# Designing a minibinder for a Rhizobium DUF3885 protein

The binder covers a surface of helices, strands and loops on a DUF3885 domain-containing protein from Rhizobium, where tryptophans and tyrosines lie among charged side chains. All structures and binding effects here are computed predictions, not experimental findings.

Target, possibly one domain of the protein: MAKMEFEAEAFCRDWKRSFANRLPMAWQLREDGHLPWVRFHSLPESKRWPTNVADERIILERAHALGDEVLGNGCECWHVECRREDDDEIENGAVSFGSVADVFSWEERKWVVFVSSEVWTPSAILAKRLISIARDETWPHSIFWMDKKHGQILAPYDGGFDLFLASMQQVEQVRTAHKDWLSPYPGGL

Starting binder, 63 residues: MSKDSIKIEKYIKLLRYKFEHLPSDDIYLLYLKFRKQIPKSEVNPKYISKKQRKLFVKFIEEQ

Modelled complex:
Amino acid sequence: MAKMEFEAEAFCRDWKRSFANRLPMAWQLREDGHLPWVRFHSLPESKRWPTNVADERIILERAHALGDEVLGNGCECWHVECRREDDDEIENGAVSFGSVADVFSWEERKWVVFVSSEVWTPSAILAKRLISIARDETWPHSIFWMDKKHGQILAPYDGGFDLFLASMQQVEQVRTAHKDWLSPYPGGL
Amino acid sequence: MSKDSIKIEKYIKLLRYKFEHLPSDDIYLLYLKFRKQIPKSEVNPKYISKKQRKLFVKFIEEQ
Repeated sequence: MAKMEFEAEAFCRDWKRSFANRLPMAWQLREDGHLPWVRFHSLPESKRWPTNVADERIILERAHALGDEVLGNGCECWHVECRREDDDEIENGAVSFGSVADVFSWEERKWVVFVSSEVWTPSAILAKRLISIARDETWPHSIFWMDKKHGQILAPYDGGFDLFLASMQQVEQVRTAHKDWLSPYPGGL
Repeated sequence: MSKDSIKIEKYIKLLRYKFEHLPSDDIYLLYLKFRKQIPKSEVNPKYISKKQRKLFVKFIEEQ
């Protein structure tokens, strides 16, 4: 129990340092419009959802390529899930996940922020979570990984990855390095 | 509440089949912008009426 409370406090300090009073919701960070941001798509030709094992392999390869740049392979990071609680309790079977870092009300819904300190490295558990996100099985929860030193974020969604980086210079470096994964849509969406 | 109302989240996930280039998060952000244009007395925090769904689709198409 003390370890769990320690992690929640540590995450809240890291979050406040990097994002101040912003909500820990990836799409809220993107809507802000003032953070260094870039979006990549998860599959060739901007295919949105995986339909076979080969698609899943590509998604995981891209997730780890980008995640290694954002978080560092073998480095500790925050696994963050900002989950909306339904008022209908039968849908909220609690799967234990780290520590509760915050509870807040937004848009007349209750949100709970779960955090866990994890090592960014390939695993069956991480792969399953990444693919569940890619299949849009986790929406409306906001799920992302954040490095502990700079507050850089990898935020997967169904169809791609949102990255929030320390500077626009880093955004341009990653954009150039993975040019073929960029969105063809207006505004890089 | 209209008997034709459905949960907002359910409708947003259905809309991804009509707007295949938009993930659920992006449709939801558009919904939040659209909702600001509706008189507050007509906003239900959990449900979206049939009239509002038609207006919302038009809103998305105009973006």

Each variant mutates the baseline, the best binder so far, and is compared with it.

## The first helix

Would E9S be preferred over the baseline? No, neither is predicted to bind better. In the binder's first helix, Ser9 keeps Glu9's contact with target Trp139 but gives up salt bridges to Arg84 and Arg109, which therefore seem dispensable.

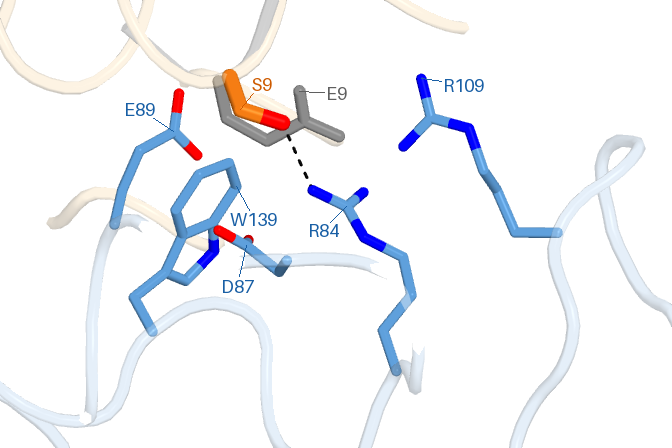
E9S near target Arg84, Arg109 and Trp139, with the old side chain gray, the new one orange and target residues blue. These views use one predicted model apiece and draw its polar contacts as dashes; some don't hold up in repeat predictions, and the text doesn't count them.

## The second helix and the loop before it

What would you expect from D25M/D26E? Stronger binding is predicted. Early in the binder's second helix, Met25 trades aspartate's hydrogen bond to target Trp139 for packing against Tyr157, while still touching Trp27. Binder Glu26 keeps the salt bridges to target Arg30 and Arg39 and adds packing on Arg30. A flexible nonpolar chain plausibly suits these aromatics, though either mutation could be responsible. Both enter the baseline.

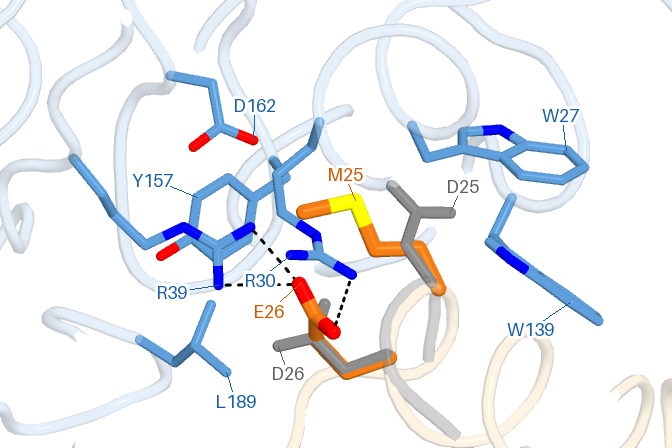
D25M/D26E with target Trp27, Arg30, Arg39, Trp139 and Tyr157.

Is P23Q/M25F predicted to bind less well than the baseline? Yes, much weaker binding is expected. Binder Gln23, in the loop, touches target Tyr157 as proline did, and Phe25 adds Trp139 to methionine's partners. Farther off, binder Pro45 and Lys46 lose packing. Lost loop rigidity or the bulky ring could be the cause.

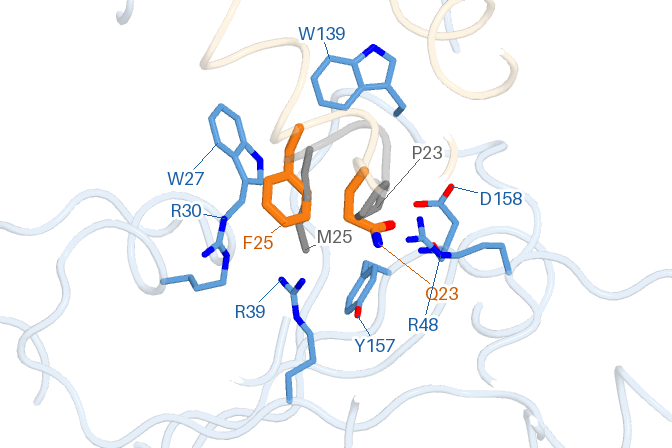
P23Q/M25F with target Trp27, Trp139 and Tyr157.

Would S24T/L32R be favored over the baseline? Yes, it is predicted to bind better. Binder Thr24 retains serine's hydrogen bond to target Asp136 and packing on Trp139, adding a backbone hydrogen bond to Asp158. Further along the helix, Arg32 stays against target Trp106 and forms salt bridges with Glu31 and Glu107, which leucine cannot. Binder Tyr28 also gains a hydrogen bond to Glu107. Charge matching may help, but the mutations are not tested separately. Both are carried forward.

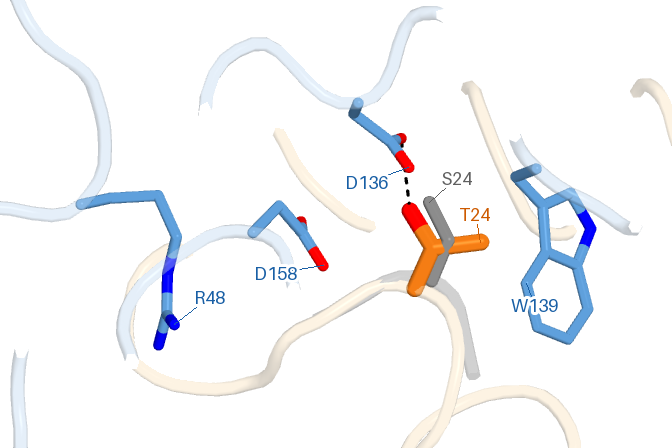
S24T with target Asp136, Trp139 and Asp158.

What should P23T/T24E do? Far weaker binding is predicted. The model cannot place this binder reliably, so there are no new contacts to read. Binder Pro23's packing on target Tyr157 may be missed, and Glu24 would put negative charge where threonine meets target Asp136 and Asp158.

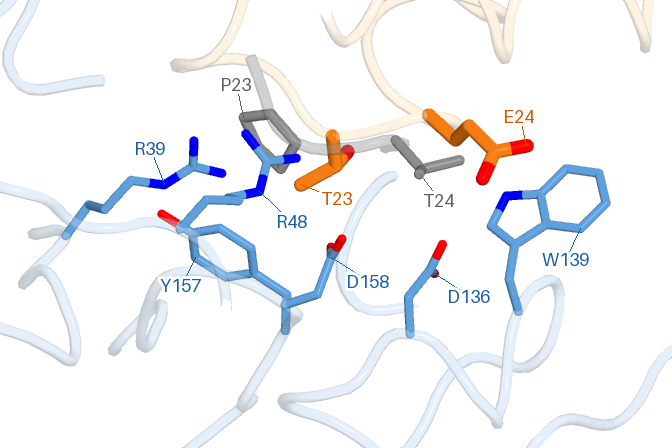
P23T/T24E with target Asp136, Tyr157 and Asp158.

Is E20A/P23D expected to bind less well? Yes, a large drop is predicted. Binder Ala20 preserves the backbone hydrogen bond to target Arg48, and Asp23 gains a salt bridge to Arg39. However, binder Thr24, Met25 and Tyr28 lose contacts with target Asp158, Tyr157 and Trp27 respectively, suggesting that the second helix sits less well.

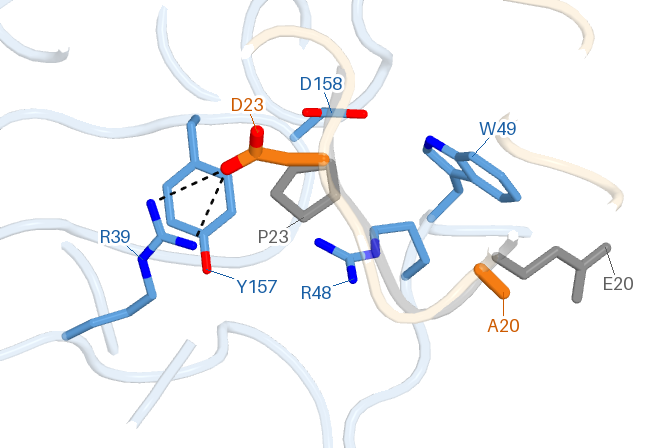
E20A/P23D with target Arg39, Arg48 and Tyr157.

Would E20K be preferred? No, predicted binding is about the same. This binder loop position hydrogen-bonds to target Arg48 through its backbone, which may be why it tolerates charge reversal. That tolerance points to P23D as the likelier problem in the previous variant.

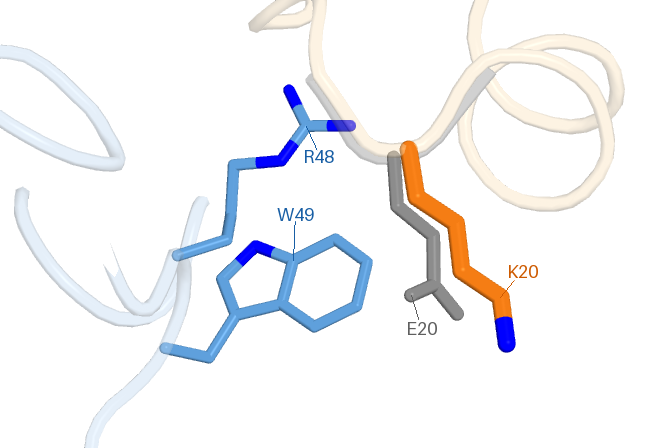
E20K beside target Arg48 and Trp49.

What would you expect from M25W? Its computed binding is much weaker. Binder Trp25 keeps target Trp27 and reaches Trp139 and Pro140, but loses methionine's contact with Tyr157. The large, rigid ring probably fits this aromatic cluster poorly.

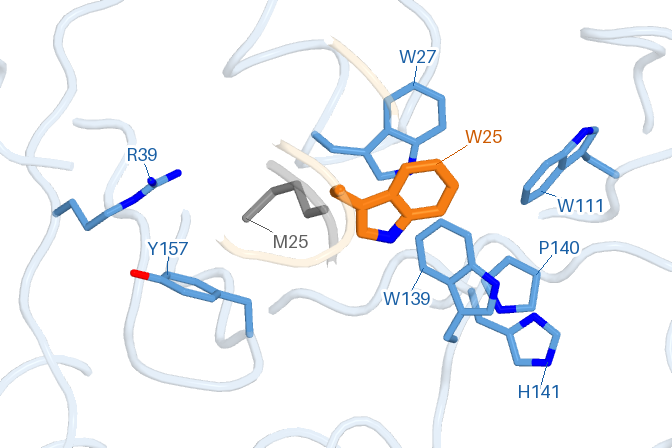
M25W among target Trp27, Trp139, Pro140 and Tyr157.

Would one anticipate a loss from M25Y/R35M? Yes, a large one is predicted. Binder Tyr25 keeps methionine's partners, adds target Arg30 and Trp139, and hydrogen-bonds to Arg39 and Asp162. Further down the helix, Met35 loses arginine's salt bridge to target Glu107 and finds no lasting replacement. Either mutation could be costly, and the added contacts do not compensate.

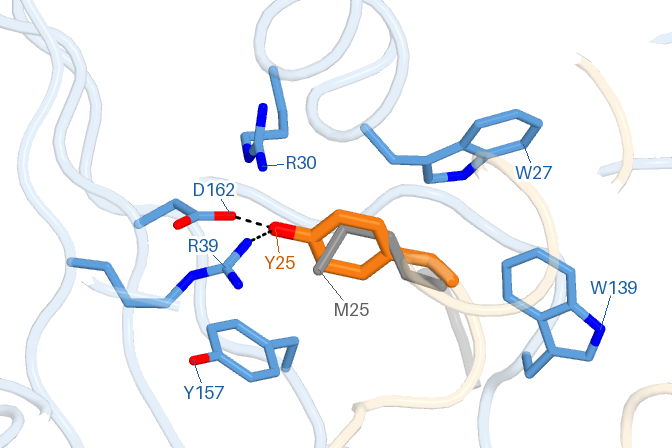
M25Y with target Trp27, Arg39, Tyr157 and Asp162.

Would P23Y be chosen over the baseline? No, the baseline is predicted to bind better. Both side chains rest on target Tyr157, so the contacts do not explain the difference. Proline's constrained backbone may help shape the binder's turn into its second helix.

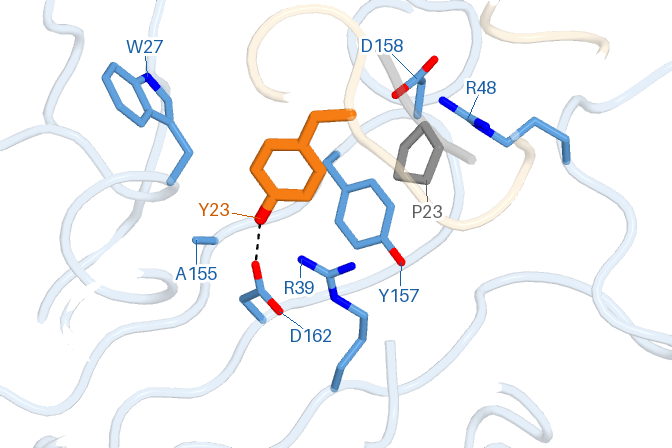
P23Y beside target Tyr157.

What should E26F do? Far weaker binding is expected, with no reliable bound arrangement in the model. Phenylalanine cannot reproduce binder Glu26's salt bridges to target Arg30 and Arg39, so this basic patch probably needs an acidic partner.

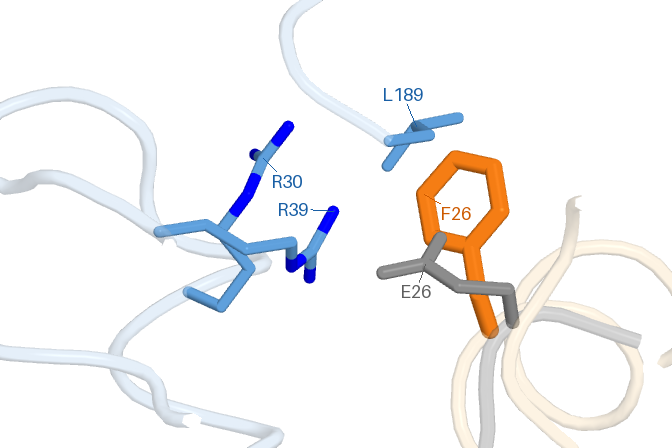
E26F with target Arg30, Arg39 and Leu189.

## Across both helices

Is Y17W/L29R predicted to bind less well? Yes, much weaker binding is expected. In the binder's first helix, Trp17 packs on target Trp49 as tyrosine did. In the second, Arg29 keeps leucine's contact with target Glu31 and adds Trp27, but forms no salt bridge. Binder Pro45 loses target Glu108. These modest changes do not clearly explain the drop.

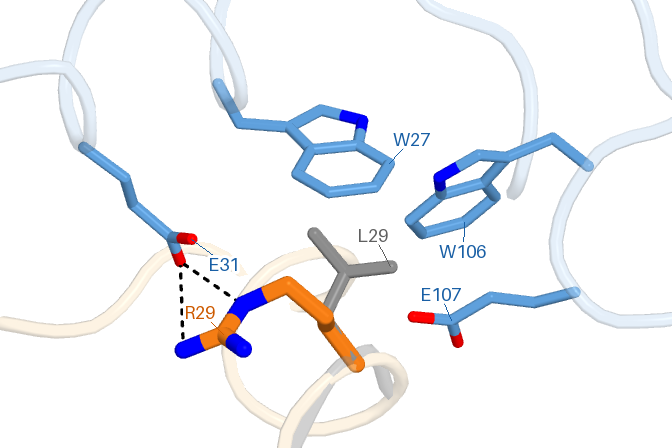
L29R near target Trp27 and Glu31, with the old binder laid onto the new pose.

Would E9N/H21Q be preferred? No, the baseline is predicted to bind far better. Binder Asn9 exchanges a salt bridge to target Arg84 for packing on Trp139, while Gln21 retains histidine's loop contact with target Tyr185. The binder shifts, and its Met25 and Tyr28 lose target Tyr157 and Trp27 respectively. The earlier tolerance of E9S casts suspicion on H21Q, without isolating it.

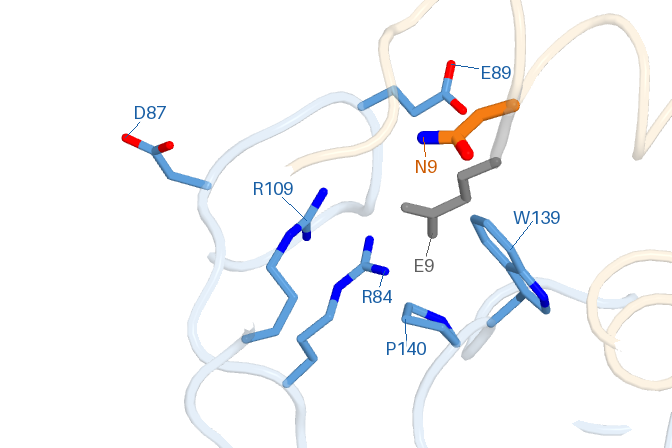
E9N with target Arg84, Glu89 and Trp139.

What would you expect from E20I/M25D? Weaker binding is predicted. Binder Ile20 keeps the backbone bond to target Arg48 and adds packing on Trp49. Asp25 regains its hydrogen bond to target Trp139 but loses Tyr157. Since position 20 tolerates lysine, losing methionine is the likelier cause.

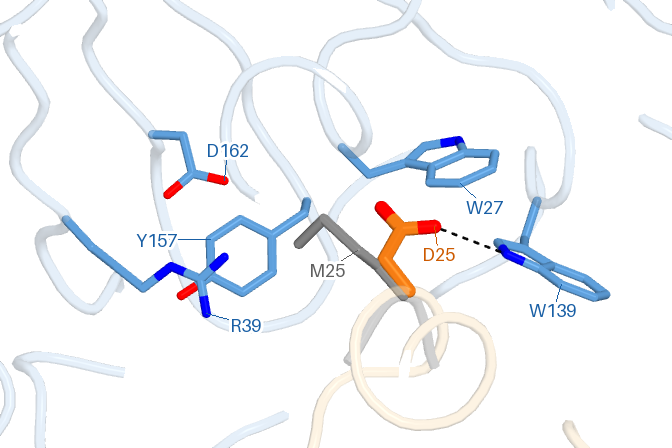
M25D with target Trp27, Trp139 and Tyr157.

Is P23D/T24I expected to bind less well than the baseline? Yes, its modelled binding is far weaker. Binder Asp23 again pairs with target Arg39, but Ile24, lacking a hydroxyl, loses the hydrogen bond to Asp136. Its backbone bond to Asp158 also goes, and binder Met25 leaves target Tyr157. Both mutations may disturb the start of the helix.

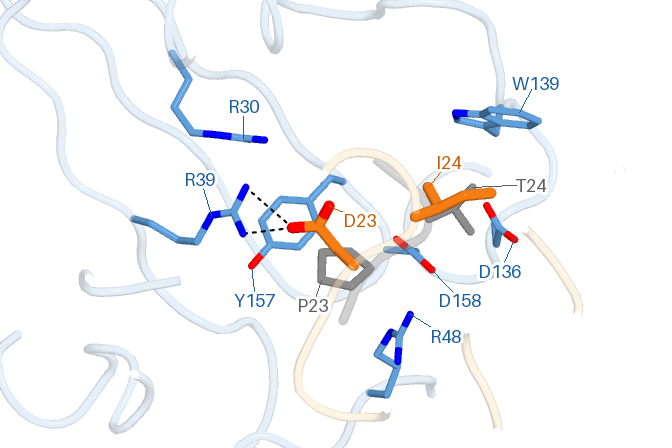
P23D/T24I with target Arg39, Asp136, Tyr157 and Asp158.

Would E9S/M25D be favored? No, the baseline is predicted to bind better. Binder Ser9 replaces the salt bridge to target Arg84 with a hydrogen bond and touches Trp139, while Asp25 again loses target Tyr157. E9S alone is neutral in the starting binder, which strengthens the case for methionine at 25.

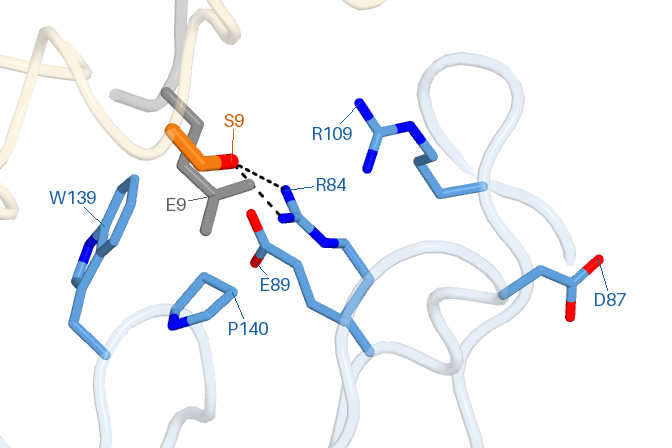
E9S with target Arg84 and Trp139.

What should P23Q/R35N do? Much weaker binding is predicted. Binder Gln23 stays on target Tyr157 and adds a hydrogen bond to Asp162, but Asn35 loses the salt bridge to Glu107. The binder shifts, and its Met25 comes off Tyr157. Either substitution may unseat the second helix.

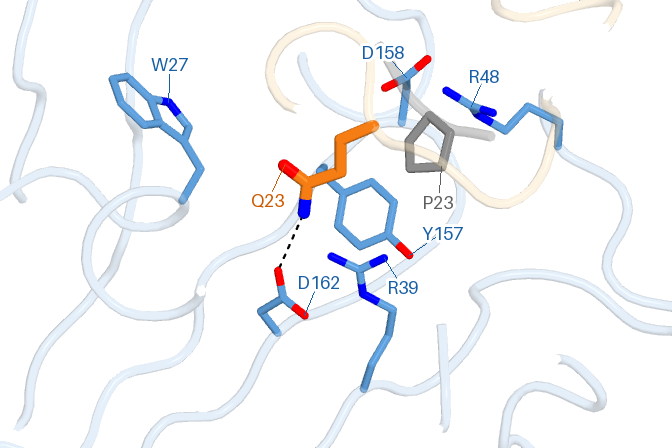
P23Q with target Tyr157 and Asp162.

## The loop around binder position 45

Is P45I expected to bind less well? No, better binding is predicted. Binder Pro45 packs on target Glu108, whereas Ile45 also reaches Glu107, and neighboring Lys46 gains contact with Glu108. The branched side chain plausibly covers more of these glutamates' nonpolar stems. The mutation is kept.

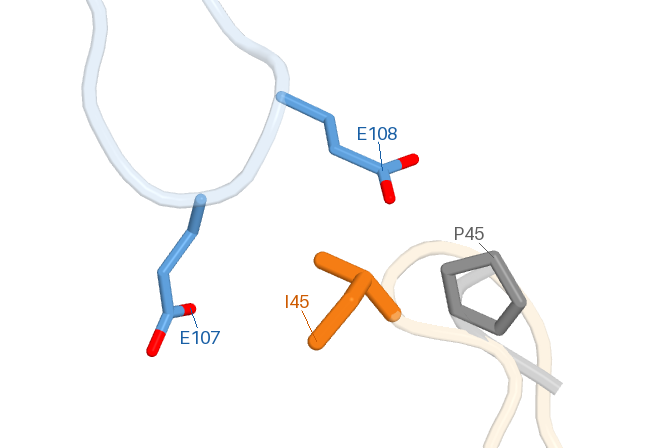
P45I against target Glu107 and Glu108.

## The whole interface

The best design carries S24T/D25M/D26E/L32R/P45I. It is predicted to bind far better than the starting binder, with a confidently modelled interface.

Final binder: MSKDSIKIEKYIKLLRYKFEHLPTMEIYLLYRKFRKQIPKSEVNIKYISKKQRKLFVKFIEEQ

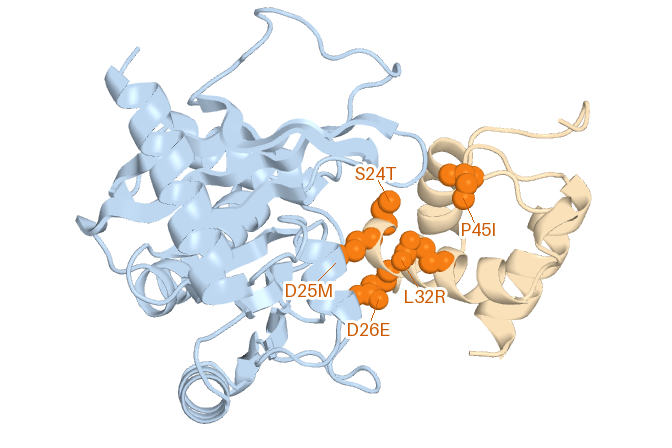
The final complex, with the target pale blue, the binder pale orange and side chains that differ from the start as orange spheres.

The predictions favor an interface built on the binder's second helix and the loop leading into it. They favor proline at 23, a small hydroxyl side chain at 24 for target Asp136, flexible methionine at 25 among target Trp27, Trp139 and Tyr157, and an acid at 26 for target Arg30 and Arg39. Arginines at binder positions 32 and 35 complement target Glu31 and Glu107, though neither is tested alone. Isoleucine at 45 adds packing on the target's acidic loop.

Binder positions 9 and 20 tolerate at least some change. The predictions argue against replacing binder Pro23, putting aromatics or aspartate at 25, or removing the charge at 26, with the clearest evidence coming from P23Y, M25W and E26F. They favor keeping the second helix seated on the target's aromatic cluster over gaining extra contacts that disturb it.